# Replacements in a minibinder against the flagellar FliJ protein

The target is the flagellar FliJ protein from Alcaligenaceae.

Target sequence: MKANASLQTLVDLSQNKVDDAARHLQELRTERDAAHSQLDMLQTYRQDYAQRLLNVGQTGVTMANYHNFRRFIVTLDQAISQQNSVIQALEEKMEQGRQLWYGHLQRLKAYETLIDRRLQTQQVQQQRMEQRNSDEIAARLFTRSQTAY

Starting binder sequence: MTIRERLEARARALRKAVRISKRTKEDHRKRRKLILVLIKFLDYIFELMISDDSDGDDPEDDEFFSELFDVAQELLQEVLRTRRRR

The predicted pose of the binder on its target:
Amino acid sequence: MKANASLQTLVDLSQNKVDDAARHLQELRTERDAAHSQLDMLQTYRQDYAQRLLNVGQTGVTMANYHNFRRFIVTLDQAISQQNSVIQALEEKMEQGRQLWYGHLQRLKAYETLIDRRLQTQQVQQQRMEQRNSDEIAARLFTRSQTAY
Amino acid sequence: MTIRERLEARARALRKAVRISKRTKEDHRKRRKLILVLIKFLDYIFELMISDDSDGDDPEDDEFFSELFDVAQELLQEVLRTRRRR
Repeated sequence: MKANASLQTLVDLSQNKVDDAARHLQELRTERDAAHSQLDMLQTYRQDYAQRLLNVGQTGVTMANYHNFRRFIVTLDQAISQQNSVIQALEEKMEQGRQLWYGHLQRLKAYETLIDRRLQTQQVQQQRMEQRNSDEIAARLFTRSQTAY
Repeated sequence: MTIRERLEARARALRKAVRISKRTKEDHRKRRKLILVLIKFLDYIFELMISDDSDGDDPEDDEFFSELFDVAQELLQEVLRTRRRR
């Protein structure tokens, strides 16, 4: 009983660590998904402006405006590069978080296995005691039946 | 309030946001949102610069939008250049 209470404390602590790691992973996933949406938006702007720049020679837009559009495309490329770096860093943190989560989960399972083994051992011992008592009662009844004759 | 005055007020607000962002470098989520806000502002100015010239726009409007684009572009590049060092 005292040993099972100590194992239950370890199970509870390990469960908390599993839950904390899972919560952190979900926060990282939400941030990664948001960063990916932002990357898609940046790439759409960049593609749209590249197409508009091709059309500018046909529309007669001023050279000052043409220069500004080219500068904007360069700046979009810089933003896209930084956003890719952000996503890569988030994916690395998520991989580290998955490894931590898995480690906590394996430890939790180990403690649960120890509890199950102790319960099974107790059940076997209880069955042996109950079977011995039943055998003793049956032997008494049989012996009494034999002598009554 | 004229469109010029609104755009100038927006640019001043964005300059303040960039200044605050540089001081609070650890909030990458807010920094990423500021980048997108600046890009949307630049896109809006770009649309005004290429809109139909027959709307009564004069050469001073073209110069104003071009200068405002340059200012917003510099603010965006300033945010993009921000990197953490010890």

All structures and binding outcomes here are computed predictions, and none has been measured in an experiment.

## E to H at position 47

The mutant with E to H at position 47 shows essentially no change in predicted affinity. On the binder's second helix, E47 forms a salt bridge with target R52, whereas histidine finds no steady partner. Binder R83 meanwhile gains contact with target Q82. The bridge seems dispensable, and the starting design remains the running best.

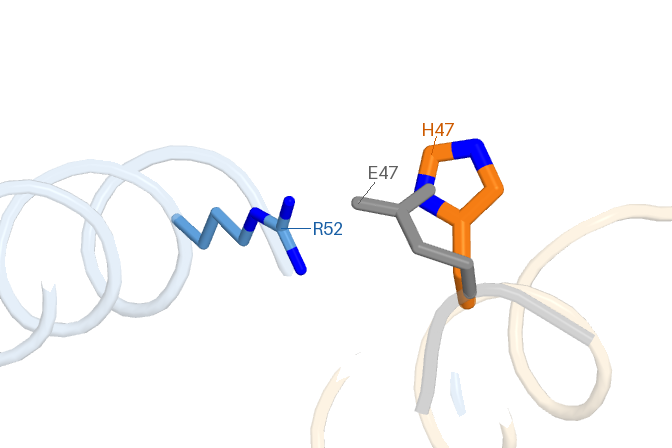
E to H at position 47 beside target R52, with the old side chain gray, the new one orange and target residues blue. In every panel, a dashed line is a polar contact in that particular model; the text follows the consensus of the predictions, so the two can differ.

## K to I at position 40

Replacing K with I at position 40 would probably compromise binding severely. Binder K40 only grazes target M41 and Y45, yet the mutant cannot be placed reliably on the target. Such light contacts do not explain so large a loss. Lysine stays.

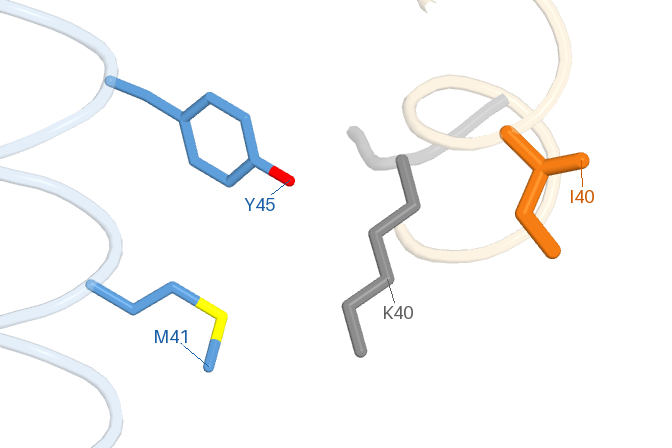
K to I at position 40, laid onto the earlier design's pose, with target M41 and Y45.

## E to W at position 47

E to W at position 47 is expected to weaken the complex. Tryptophan lies against target R52 in place of the salt bridge. Binder K40 gains packing with target Y45, while binder D43 loses its hydrogen bond to target Y49. Since histidine gives up the bridge harmlessly, the bulky ring may be disturbing its neighbours. The replacement is dropped.

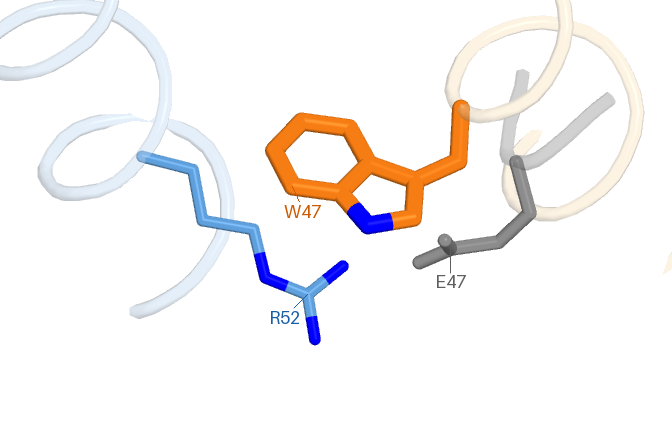
E to W at position 47, with target R52.

## R to D at position 32

R to D at position 32 brings a gain in predicted affinity. Binder R32, on the second helix, forms a salt bridge with target E31 and rests against Q38 and V86. The shorter aspartate keeps only Q38 as a firm partner, adding a hydrogen bond involving the backbone. Further along, binder D43 gains a salt bridge with target R52. Either new interaction could contribute, and this mutant becomes the running best.

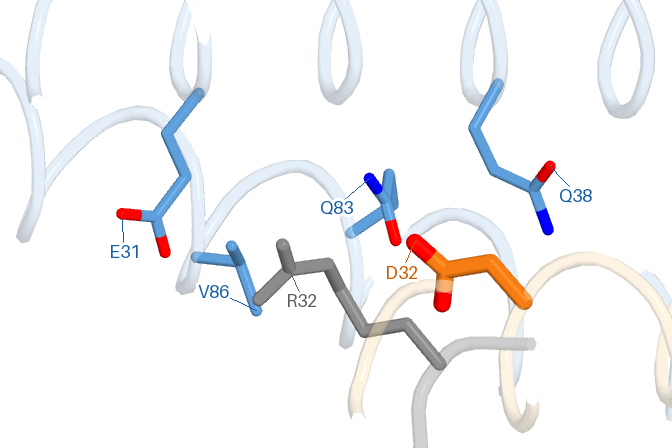
R to D at position 32, with target E31, Q38, Q83 and V86.

## L to I at position 42

With L to I at position 42, binding is predicted to improve. Both side chains pack against target F72 from the second helix, but isoleucine branches closer to the backbone. Binder F46 now reaches target N68 and F72, suggesting a snugger fit around that ring.

That fit may outweigh the apparent costs: binder D43 approaches the like charge of target D48, and binder M49 and Q73 lose packing with target N65 and R71, respectively. I42 joins D32 in the running best.

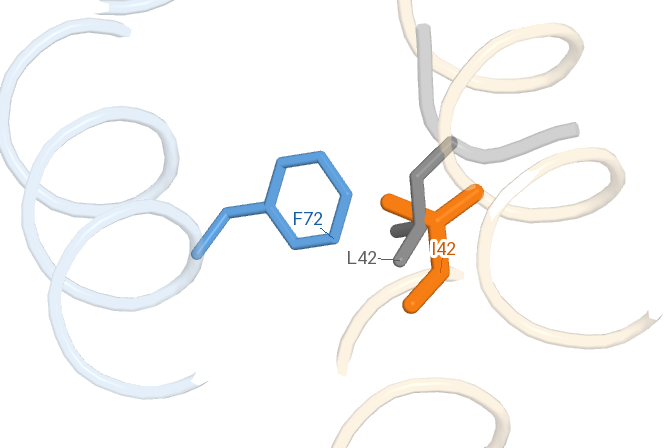
L to I at position 42, with target F72.

## M to I at position 49

M to I at position 49 is expected to leave the complex about as stable. Binder M49, on the second helix, only brushes target N65 and N68, and isoleucine brushes just N65, so there seems little to lose. Methionine is retained.

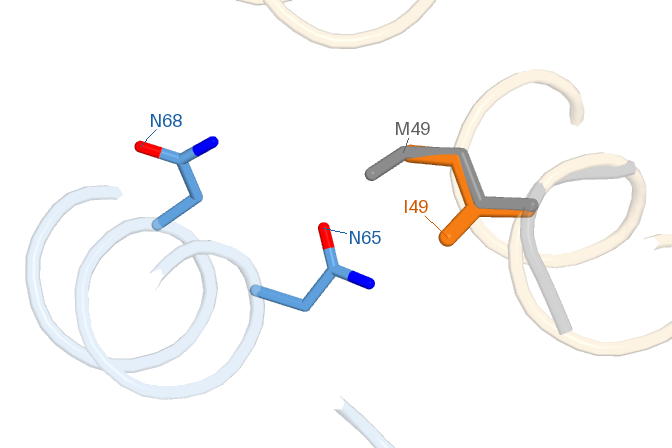
M to I at position 49, with target N65 and N68.

## D to A at position 70

D to A at position 70 yields no real change in computed affinity. Alanine removes the salt bridge from the binder's third helix to target R71. Binder K40 gains packing with target Y45, and binder F46 with target R52 and L53, while binder D43 loses its Y45 packing, its Y49 hydrogen bond and its closeness to D48 on the target. These shifts may cancel, or the bridge may be worth little. D70 stays.

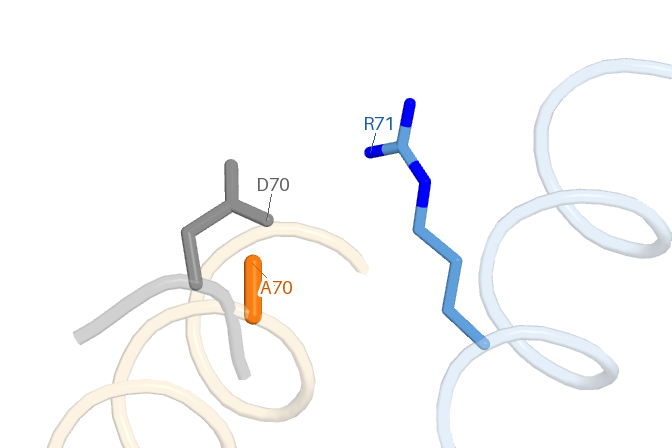
D to A at position 70, with target R71.

## F to E at position 69

Changing F to E at position 69 would probably damage binding badly. Binder F69, on the third helix, nestles against target N68, R71 and F72, while the mutant has no dependable modelled arrangement. A likely reason is that a charged side chain cannot replace the ring's broad nonpolar surface. The running best is unchanged.

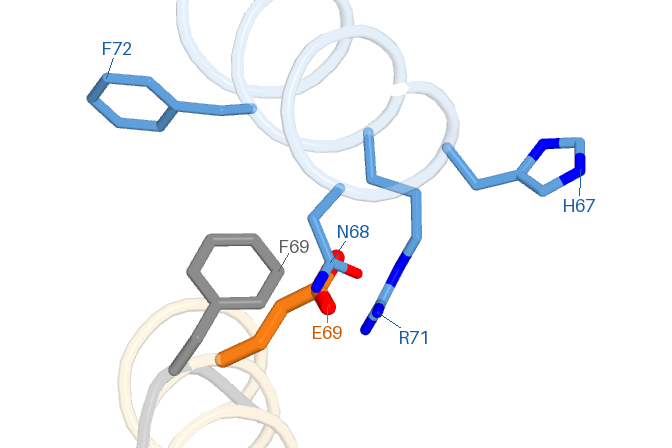
F to E at position 69, laid onto the earlier design's pose, with target H67, N68, R71 and F72.

## I to V at position 39

I to V at position 39 is expected to make little difference to the complex. Valine is one carbon smaller but reaches the same target Y45, F72 and L76 from the second helix, and binder L36 gains contact with target L42. The patch appears to accept either branched side chain, and I39 is kept.

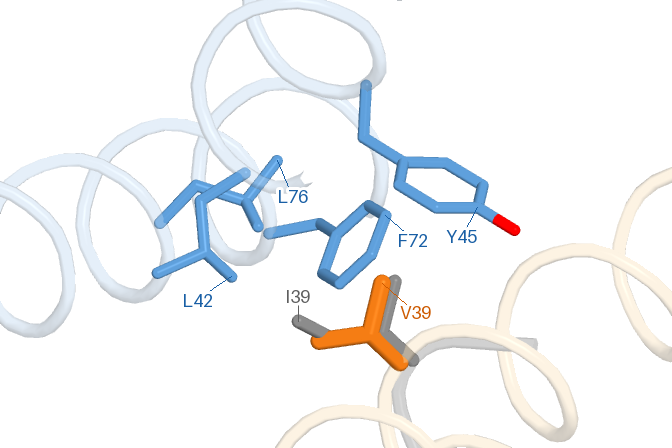
I to V at position 39, with target L42, Y45, F72 and L76.

## M to H at position 49

The mutant with M to H at position 49 roughly matches the running best in predicted affinity. Histidine turns a glancing contact with target N65 into a hydrogen bond. Such bonds often earn little because they replace bonds to water, which may apply here. It is not carried forward.

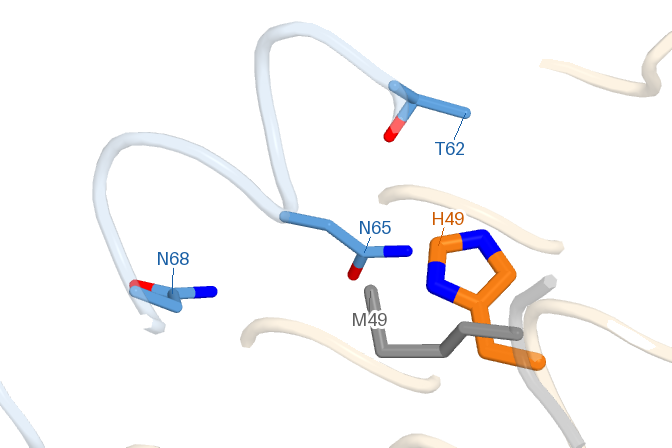
M to H at position 49, with target T62, N65 and N68.

## E to L at position 47

Replacing E with L at position 47 would probably leave binding untouched. In the running best, binder E47 only skims target R52, whose salt bridge is now with binder D43. Leucine skims it too, so the charge at 47 appears unnecessary. E47 remains.

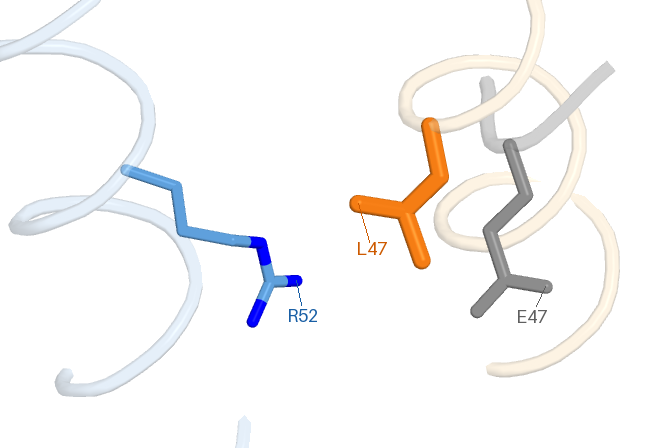
E to L at position 47, with target R52.

## D to S at position 32

D to S at position 32 is expected to weaken the complex. Aspartate's packing and hydrogen bond with target Q38 give way to faint contacts with target Q38 and Q83, and binder D43 loses its bridge to target R52. That bridge arrives and departs with D32, suggesting that aspartate helps seat the whole helix. D32 is kept.

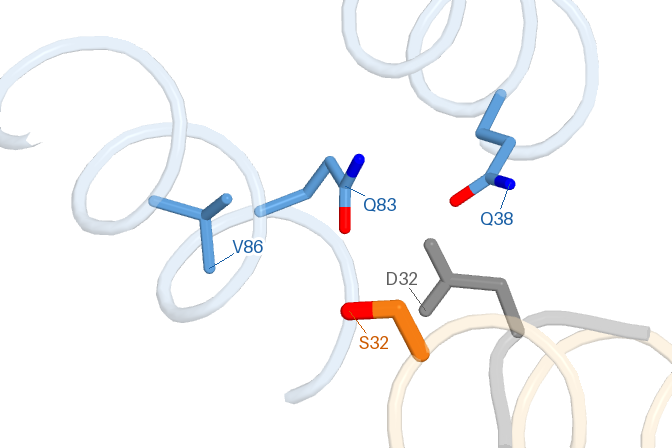
D to S at position 32, with target Q38, Q83 and V86.

## F to R at position 69

F to R at position 69 causes a large loss in predicted affinity. Arginine still meets target N68 but gives up the ring's packing with R71 and F72. Binder R31 also loses its hydrogen bond to target Q82, and new contacts from binder Q73 and R83 to target F72 and Q83 do not compensate. With either charge faring poorly, nonpolar packing is probably what matters. F69 stays.

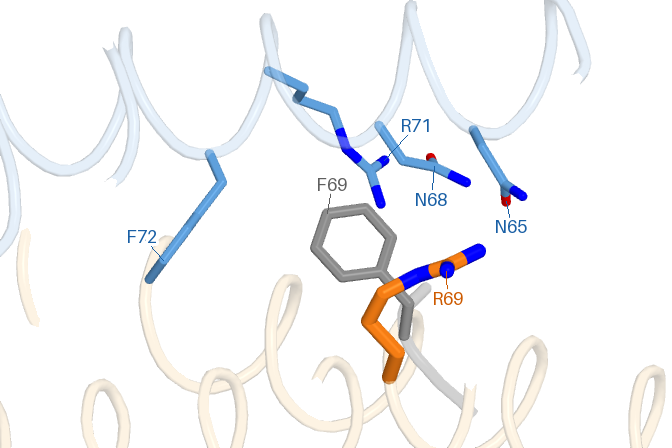
F to R at position 69, with target N65, N68, R71 and F72.

## M to Y at position 49

With M to Y at position 49, binding is predicted to stay much the same. Tyrosine engages more than methionine does, lying against target V61, N65 and F69 and hydrogen bonding to N65. Binder F46 and I50 gain packing too, but binder D43 trades its hold on target Y49 for a hydrogen bond to Y45. The changes may offset each other, and M49 remains.

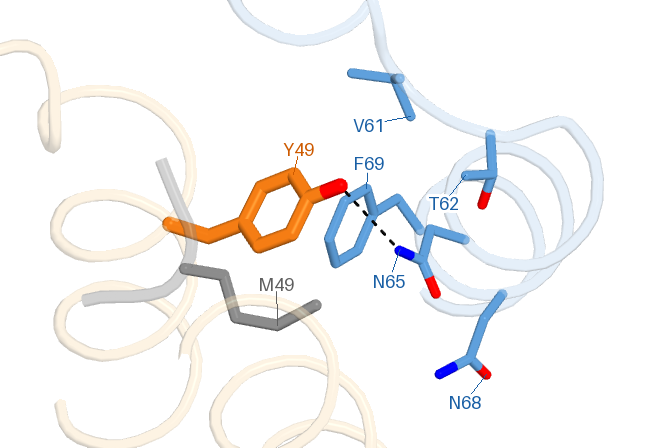
M to Y at position 49, with target V61, T62, N65, N68 and F69.

## H to N at position 28

H to N at position 28 is expected to neither strengthen nor weaken the complex. Binder H28, on the second helix, hardly reaches target E31, and asparagine makes no lasting contact. The position looks peripheral, and the running best stands.

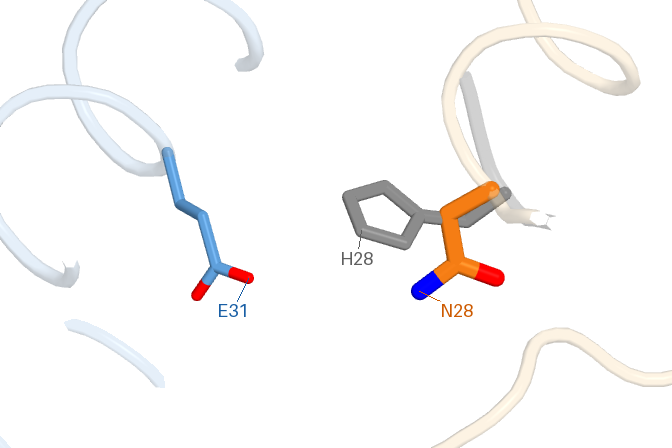
H to N at position 28, with target E31.

## L to E at position 80

L to E at position 80 produces a steep drop in computed affinity. On the third helix, binder L80 packs against target A79 and Q82. Glutamate still packs and hydrogen bonds with Q82 but loses A79. The binder shifts, and among other rearrangements its L36 and I39 leave target Q38 and F72. Leucine's nonpolar contact may anchor this end, and it is retained.

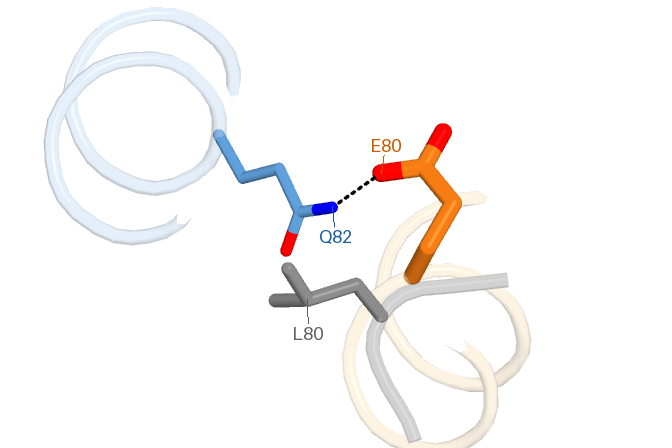
L to E at position 80, with the old binder laid onto the new pose beside target Q82.

## D to W at position 70

Changing D to W at position 70 would probably have little effect on binding. Tryptophan exchanges the salt bridge with target R71 for packing against N68 and R71, and the shifts elsewhere mirror those with alanine. The position seems tolerant of both size and loss of charge. D70 stays.

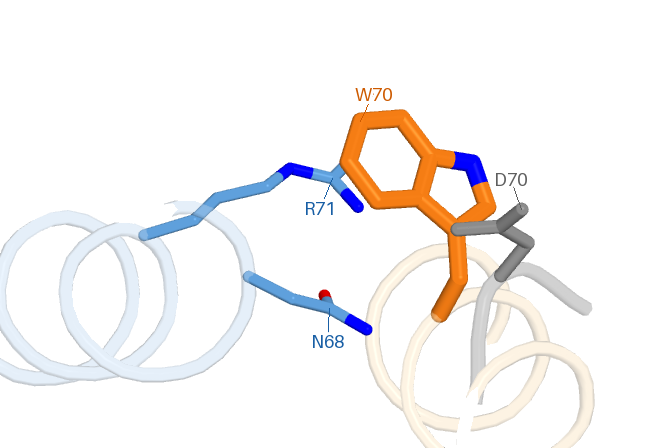
D to W at position 70, with target N68 and R71.

## The overall best design

The best design carries R to D at position 32 and L to I at position 42. Its interface is confidently modelled, and it is predicted to bind far better than the start.

Final sequence: MTIRERLEARARALRKAVRISKRTKEDHRKRDKLILVLIKFIDYIFELMISDDSDGDDPEDDEFFSELFDVAQELLQEVLRTRRRR

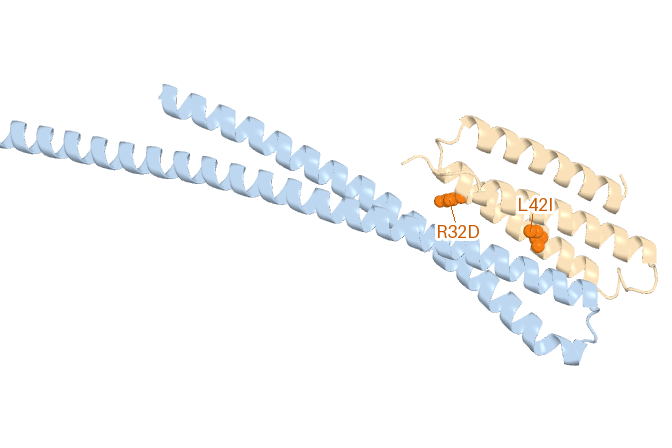
The final complex, with the target pale blue, the binder pale orange and the side chains that differ from the start as orange spheres.

## What FliJ wants from a binder

The predictions favor a nonpolar core around target F72, built from binder I39, I42, F46 and F69. Isoleucine is preferred to leucine at 42, and valine also serves at 39. They favor aspartate at binder position 32 beside target Q38, accompanied by the bridge from binder D43 to target R52, and leucine at 80 against target A79. Hydrogen bonds from binder R31 to target Q82, and from binder Q73 and Q77 to target T75, border the core, though no mutant tests them directly.

The replacements to avoid in the binder are a charge at 69, glutamate at 80, isoleucine at 40 and, less severely, serine at 32 or tryptophan at 47. Those tried at 28, 49 and 70 leave predicted binding about level, even when they add contacts.